User: My target is the ribosomal silencing factor RsfS from Bacteroidota: MVLKKAEQQERLLQVVVLAMQAKKARKVTLLDLRNVEKAVCDYFVICHADSAPHIRSIAEEVEERVGTAVGEWPMRISGKENALWIVIDYFTVVVHVFSTAMREFYDLDSLWADAKRTEFPDED

The starting nanobody is: QVQLQESGGGLVQPGGSLRLSCAASGFTFSDYHMYWVRQAPGEGREWVSVISGNGNKTYYADSVKGRFTIARDNVKNTLYLLMDSLKSDDTAVYYCAAGHPKEIPEEEFMHWGQGTQVTVSS

Predicted complex (target, then binder):
């Protein structure tokens, strides 16, 4: 069966959210940027955690599950060393794993206020 | 052409104070997050502090909280770092950097100054 590009992107988004939830990421949020002027991609998926090891483990789970379940590999990963803000760039979908303090500073929700926002409940 | 020029570094005794400045040109200063980043000999770069374009949000590394203050003057296009209660561990080259809020804050998407040396020694 041949999957359309839109169906593969939706699967990617679902797998990212599930990976974040599986690792107890906080405040998982999807921003739909497709109707936003000067947007650099189609979607942001954003979460946070309180420690560097936790932030790294969320990012690693996203990479592993997306690779195995969707067959997609990131164009770029940044921020793993200090784990204040890890970015995983899948070209049309960009994943953001923040420390709590960095999420408050950058406040992507307000920066991209024109985006359609979906919030997912925290696990546990 | 984007330019960032740091000044105000020097030799200071422990417990002393120093003010760093960074003069910016070639871009709309108030649209950019401004960063202080330091690098000690033989070490990686450490994000010291960040201030938002309009100055209403700040971030400090735990190592400098309560001792350092970041500030910006959007009329003079100048970024500052006020350093109090300096310790030998603060010895480093201090870089000014600019990143657009809608860009990922990676070195290749940021603009960097040349750095200014701060040495804390008795």

How does it sit on the target?

Reply: Numbering each chain sequentially, the nanobody's CDR1 and CDR2 gather around target Phe105 and Tyr106, on a helix. CDR3 reaches target Leu111 and Trp112, lies across strand residues Trp85 and Val87, and forms salt bridges with target Arg76. All structures and binding effects here are computed, and would take experiments to confirm.

User: What happens with S52E and P105A?

Reply: Binder Ser52 rests against target Phe105, and binder Pro105 against target Trp85. The variant is expected to be a much weaker binder, so the starting design remains the baseline. No reliable pose emerges. A charge beside an aromatic ring or a loss of proline's rigidity could be responsible.

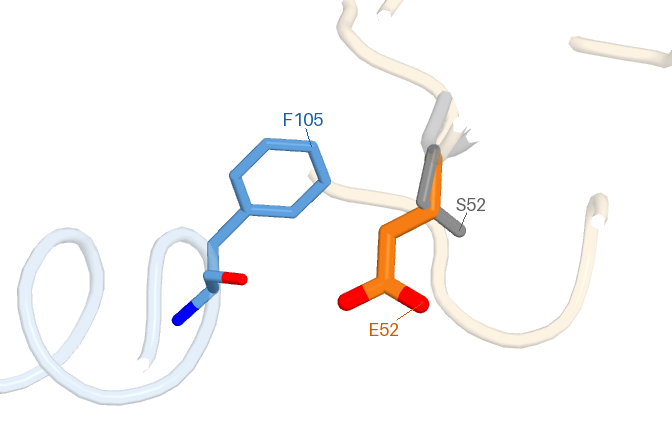
S52E is overlaid on the earlier pose beside target Phe105, with the old side chain gray, the new one orange and the target blue. Only one of the repeated predictions is pictured each time, with dashes for its possible hydrogen bonds; some don't hold up in repeat predictions, and the text doesn't count them.

User: What about H33Y with K102R?

Reply: In CDR1, His33 touches target Phe105 and Tyr106; in CDR3, Lys102 lies against target Leu111 and Trp112. Computed binding goes down sharply, and the pair is dropped. The nanobody cannot be placed with confidence, so contacts offer no explanation.

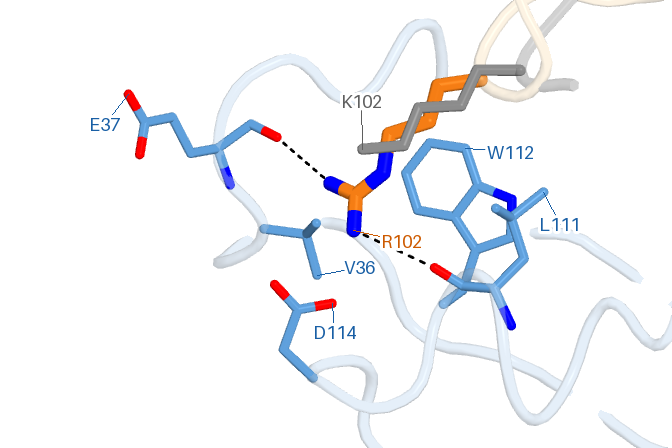
K102R is shown with target Val36, Glu37, Leu111, Trp112 and Asp114.

User: And H33L with K102Y?

Reply: These replace the same histidine by the target helix and the same lysine by target Leu111 and Trp112. The predicted effect is strongly negative, and the baseline stands. Again there is no dependable pose, and either substitution could be the cause.

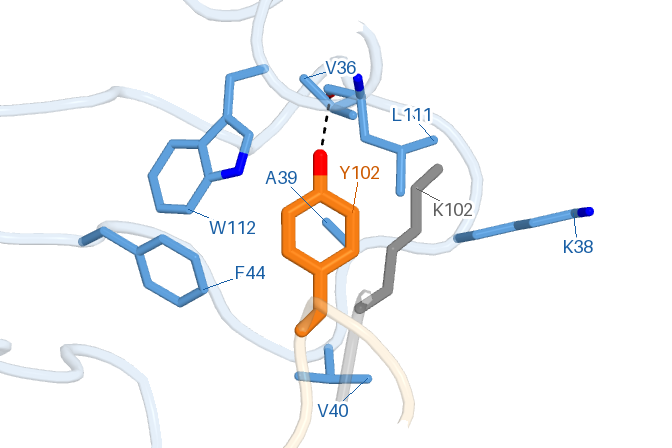
K102Y appears among target residues including Lys38, Phe44, Leu111 and Trp112.

User: What does H33N do alone?

Reply: It removes the ring touching target Phe105 and Tyr106. Computed binding is about level, so His33 stays. Binder Asn33 still reaches target Phe105 but not Tyr106, suggesting that histidine gains little from the latter contact.

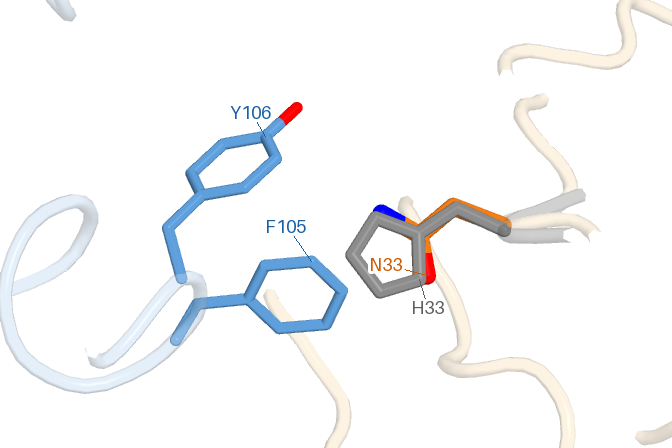
H33N is shown beside target Phe105 and Tyr106.

User: How about K102R with F109D?

Reply: Binder Lys102 meets target Leu111 and Trp112, while Phe109, also in CDR3, leans on target Arg76. Predicted affinity hardly moves, and neither is kept. Binder Arg102 retains the lysine's contacts and hydrogen-bonds to the backbone of target Leu111, while binder Asp109 finds no steady partner. A gain and a loss may cancel, or both may be minor.

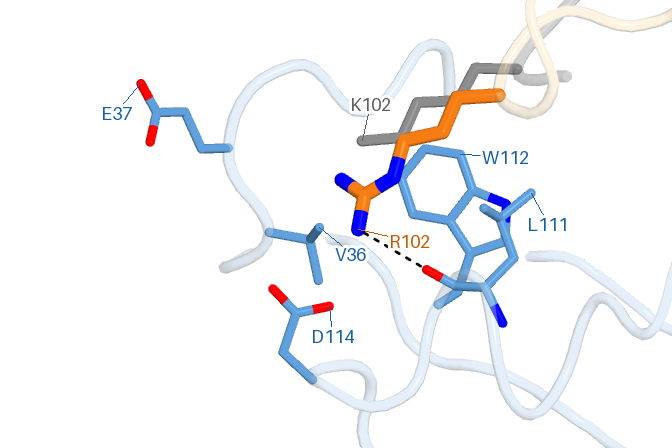
K102R is drawn near target Leu111, Trp112 and their neighbors.

User: What comes of E106F?

Reply: Glu106 in CDR3 forms a salt bridge with target Arg76 and touches target Ser78. This substitution is predicted to boost binding, and it enters the baseline. Binder Phe106 lies against target Arg76, Ser78 and Val87. Covering this strand surface with a ring probably repays the lost salt bridge, since exposed charge pairs compete with water.

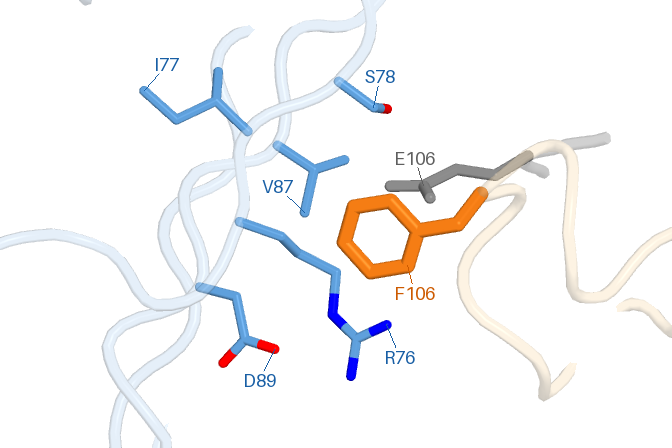
E106F is shown with target Arg76, Ile77, Ser78, Val87 and Asp89.

User: And G99M on that baseline?

Reply: Gly99 in CDR3 has no lasting contact with the target. The predicted effect is neutral, so glycine stays. Methionine finds no stable contact here either, which likely explains why it adds nothing.

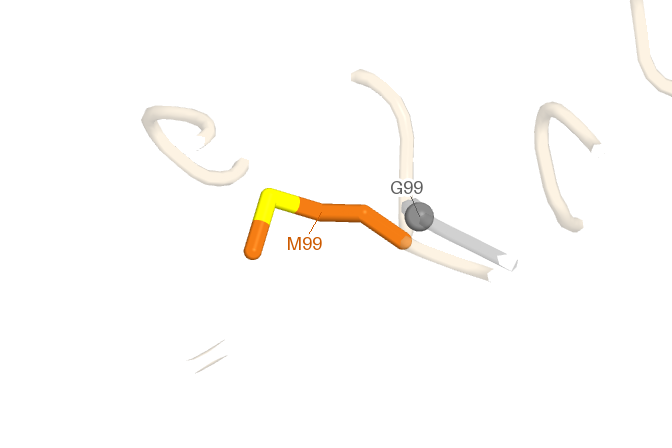
G99M is shown with no target residue close enough to draw.

User: What does Y59M do?

Reply: Tyr59 in CDR2 now touches target Leu84, Ala101 and Met102. Computed binding is essentially unchanged, as is the baseline. Binder Met59 trades target Leu84 for Phe105, while framework Trp47 picks up target Leu84 and Met102. That may offset losing binder Arg45's backbone hydrogen bond to target Asn82 and binder Lys57's salt bridge to target Asp107.

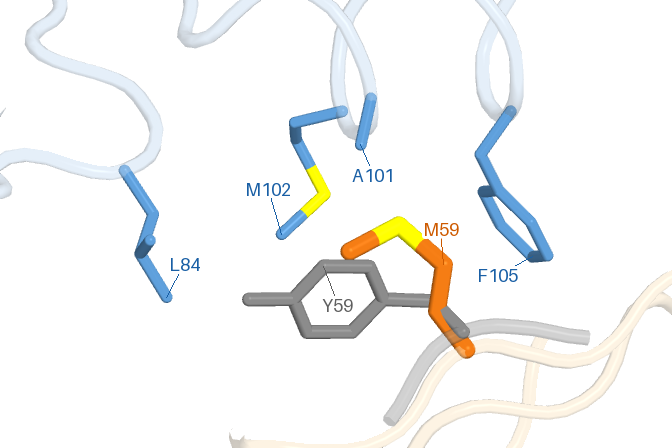
Y59M appears with target Leu84, Ala101, Met102 and Phe105.

User: Suppose the step is V50T with I104M?

Reply: Val50 in CDR2 contacts target Phe105, and Ile104 in CDR3 contacts target Val87 and Val94. The pair is expected to reduce affinity greatly and is discarded. Without a credible pose, any reason is tentative: threonine brings a hydroxyl to a nonpolar contact, and flexible methionine may fit less snugly.

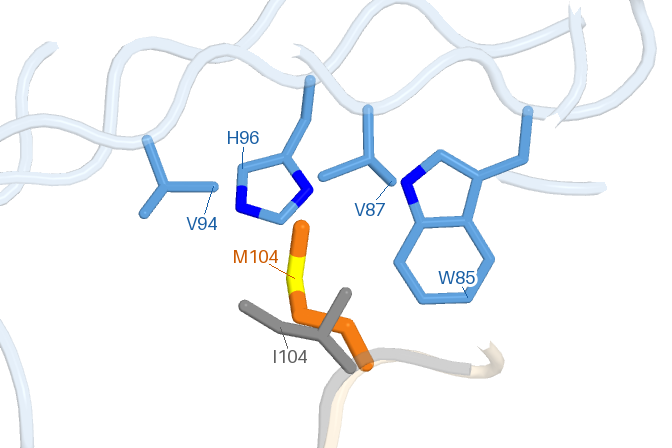
I104M is overlaid on the earlier pose near target Trp85, Val87, Val94 and His96.

User: What about Y35T and E108D?

Reply: Tyr35 in CDR1 hydrogen-bonds to target Tyr106, and Glu108 in CDR3 pairs with target Arg76. Expected affinity is similar, and neither is adopted. The shorter binder Asp108 keeps its salt bridge, but binder Thr35 loses steady contact, and binder Lys57 loses its bridge to target Asp107. Those lost polar links seem dispensable here.

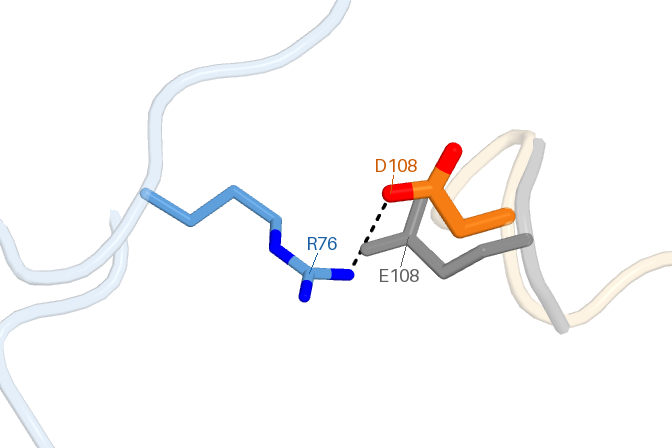
E108D is shown beside target Arg76.

User: And G99K with K102Y?

Reply: Binder Gly99 has no regular partner, while binder Lys102 rests on target Leu111 and Trp112. This step is predicted to diminish binding, so the baseline holds. Binder Lys99 remains unengaged, and binder Tyr102 keeps the old contacts while adding target Lys38. A backbone hydrogen bond forms from binder Pro105 to target Ser78 as the one from binder Arg45 to target Asn82 disappears. These contacts do not clearly explain the decline.

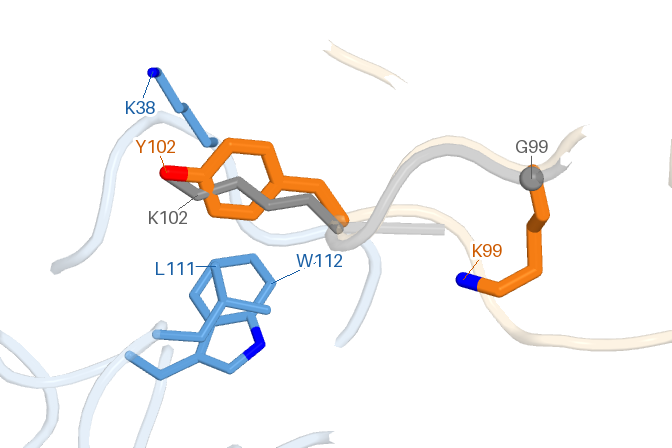
K102Y and G99K are drawn with target Lys38, Leu111 and Trp112.

User: How do I104L and F109D fare?

Reply: Binder Ile104 sits on target Val87 and Val94, and binder Phe109 on target Arg76. Computed binding goes up, and both substitutions join the baseline. Binder Leu104 touches target Phe44 and Val94, binder Asp109 forms a salt bridge with target Arg76, and binder Pro105 gains a backbone hydrogen bond to target Ser78. Leucine's branching may suit this nonpolar patch, and aspartate, unpaired earlier, may benefit from the removal of binder Glu106. Their contributions cannot be separated.

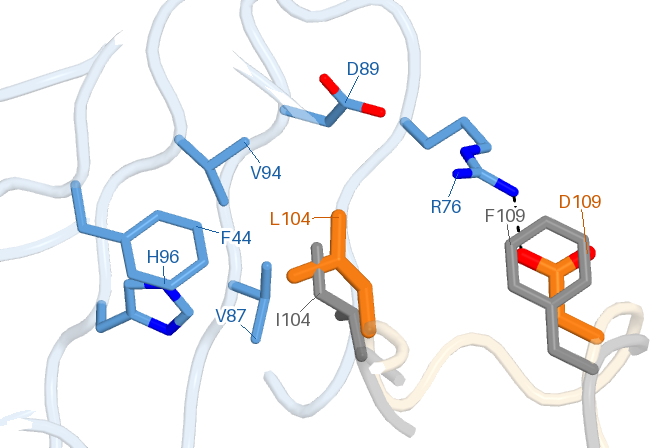
I104L and F109D appear with target residues including Phe44, Arg76, Val87 and Val94.

User: What follows from K102I and P105I?

Reply: Binder Lys102 contacts target Leu111 and Trp112; binder Pro105 bonds to target Ser78 and nestles against Trp85 and Val87. The variant is expected to be a far weaker binder and is set aside. Binder Ile102 keeps its neighbors, but Ile105 only grazes the proline's partners. Binder Pro101 also leaves target Leu111, and binder Lys57 loses a hydrogen bond to the backbone of target Phe105. Replacing proline may distort the loop.

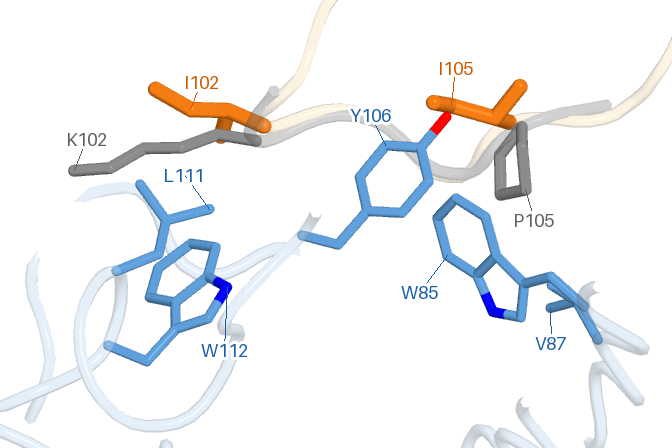
P105I and K102I are shown with target Trp85, Val87, Tyr106, Leu111 and Trp112.

User: And K102N with L104F?

Reply: Binder Lys102 lies along target Leu111 and Trp112, and binder Leu104 against target Phe44 and Val94. The predicted effect is negative, so neither carries forward. Binder Phe104 additionally reaches target Val40, Val87 and His96, but binder Asn102 scarcely meets its neighbors, and the same Pro101 and Lys57 contacts on the binder side are lost. Asparagine may be too short, or the ring may displace the loop.

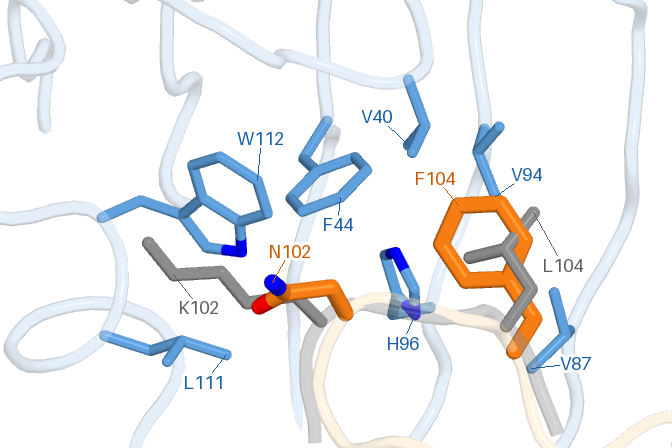
L104F and K102N are drawn with target residues including Phe44, Val94, Leu111 and Trp112.

User: What about H33F with G99M?

Reply: Binder His33 touches target Phe105 and Tyr106, while binder Gly99 has no steady contact. The pair is expected to enhance affinity greatly and becomes part of the baseline. Binder Phe33 keeps the aromatic partners, binder Met99 now reaches target Trp85, and binder Tyr59 shifts from target Leu84 to Phe105. Fuller nonpolar packing is a plausible reason. G99M alone is neutral on an earlier baseline, so the gain may come from phenylalanine or from the substitutions working together.

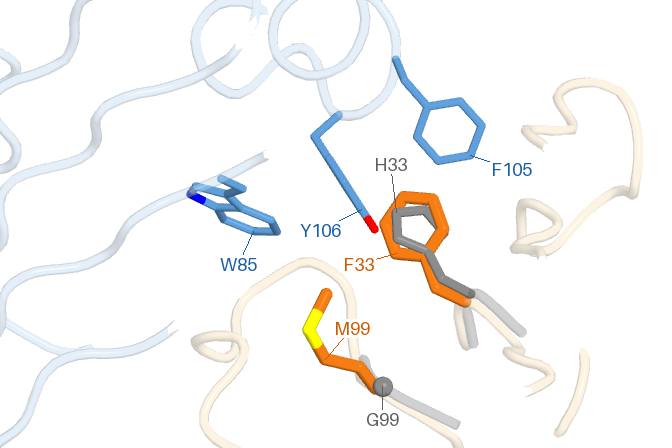
H33F and G99M appear with target Trp85, Phe105 and Tyr106.

User: What do Y59F and P105Y do?

Reply: Binder Tyr59 contacts target Met102 and Phe105, and binder Pro105 engages target Ser78, Trp85 and Val87. Computed binding goes down steeply, leaving the baseline in place. Binder Phe59 touches target Ala101 and Met102, while binder Tyr105 meets only target His96. Binder Met99 loses target Trp85, and binder Leu104 loses target Phe44 and Val94, suggesting that the bulky tyrosine dislodges CDR3.

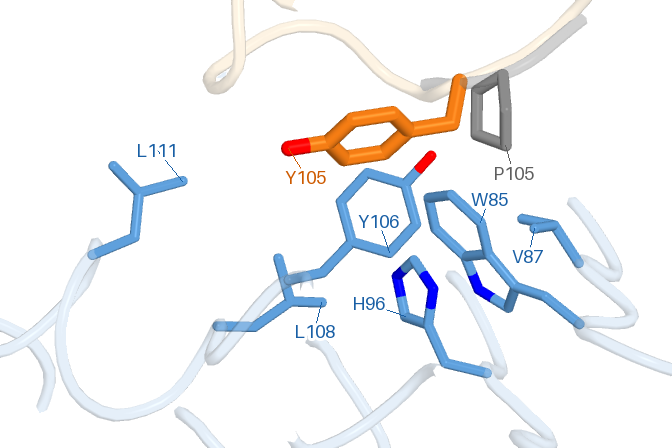
P105Y is shown among target residues including Trp85, Val87 and His96.

User: And K102Q with P105E?

Reply: Binder Lys102 covers target Leu111 and Trp112, and the proline meets target Ser78, Trp85 and Val87. This step is predicted to diminish binding severely and is not retained. Binder Gln102 loses target Leu111, binder Glu105 loses target Val87 despite keeping the backbone bond, and binder Lys57 loses its hydrogen bond to target Phe105. Thinner packing and a charge on a nonpolar surface may both contribute.

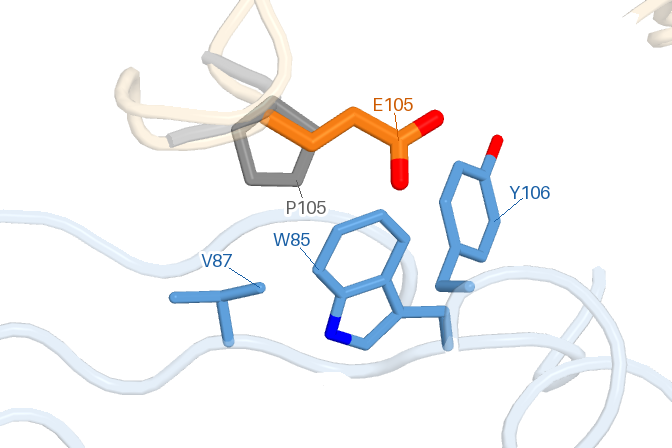
P105E is drawn with target Trp85, Val87 and Tyr106.

User: How about F33R with Y35V?

Reply: Binder Phe33 lies against target Phe105 and Tyr106, and binder Tyr35 hydrogen-bonds to the latter. The predicted effect is strongly negative, and the baseline stays. Binder Arg33 touches target Tyr106 and bonds to its backbone but leaves Phe105, while binder Val35 has no stable partner. Other contacts shuffle, with binder Leu104 losing target Val40. Since an earlier step tolerates losing binder Tyr35, the arginine is the likelier cause.

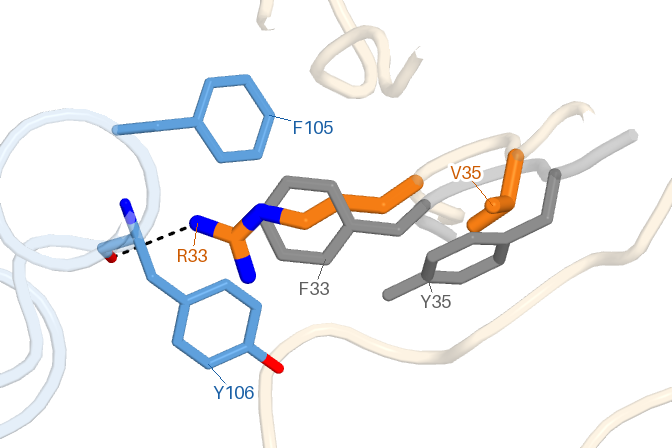
F33R and Y35V are shown beside target Phe105 and Tyr106.

User: Which design comes out best overall?

Reply: The one carrying H33F, G99M, I104L, E106F and F109D. It is expected to be a much stronger binder than the start, and its interface is modelled with confidence.

Its sequence is: QVQLQESGGGLVQPGGSLRLSCAASGFTFSDYFMYWVRQAPGEGREWVSVISGNGNKTYYADSVKGRFTIARDNVKNTLYLLMDSLKSDDTAVYYCAAMHPKELPFEEDMHWGQGTQVTVSS

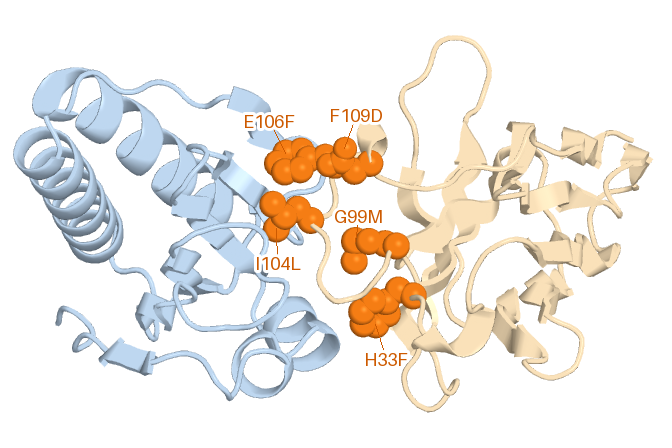
The final complex shows the target in pale blue and the binder in pale orange, with side chains that differ from the start as orange spheres.

User: So what does this target want from a binder?

Reply: The predictions favor nonpolar coverage of its helix and strands, with acids beside target Arg76. The clearest single lesson is phenylalanine at binder position 106, spread over target Arg76, Ser78 and Val87. Paired substitutions support binder Phe33 against target Phe105 and Tyr106 together with binder Met99 against target Trp85. They also support binder Leu104 near target Phe44 and Val94 together with binder Asp109, which joins an acid at position 108 in pairing with target Arg76.

They also favor keeping the binder's Pro105 and a long side chain such as Lys102 along target Leu111 and Trp112. Every step replacing that proline sharply lowers predicted binding, though always alongside another substitution. Binder positions 35 and 59 look more forgiving. The changes to avoid appear to be new charges against the target's aromatic patches, shorter polar residues at binder position 102, and bulk that adds local contacts while pushing the rest of CDR3 out of place.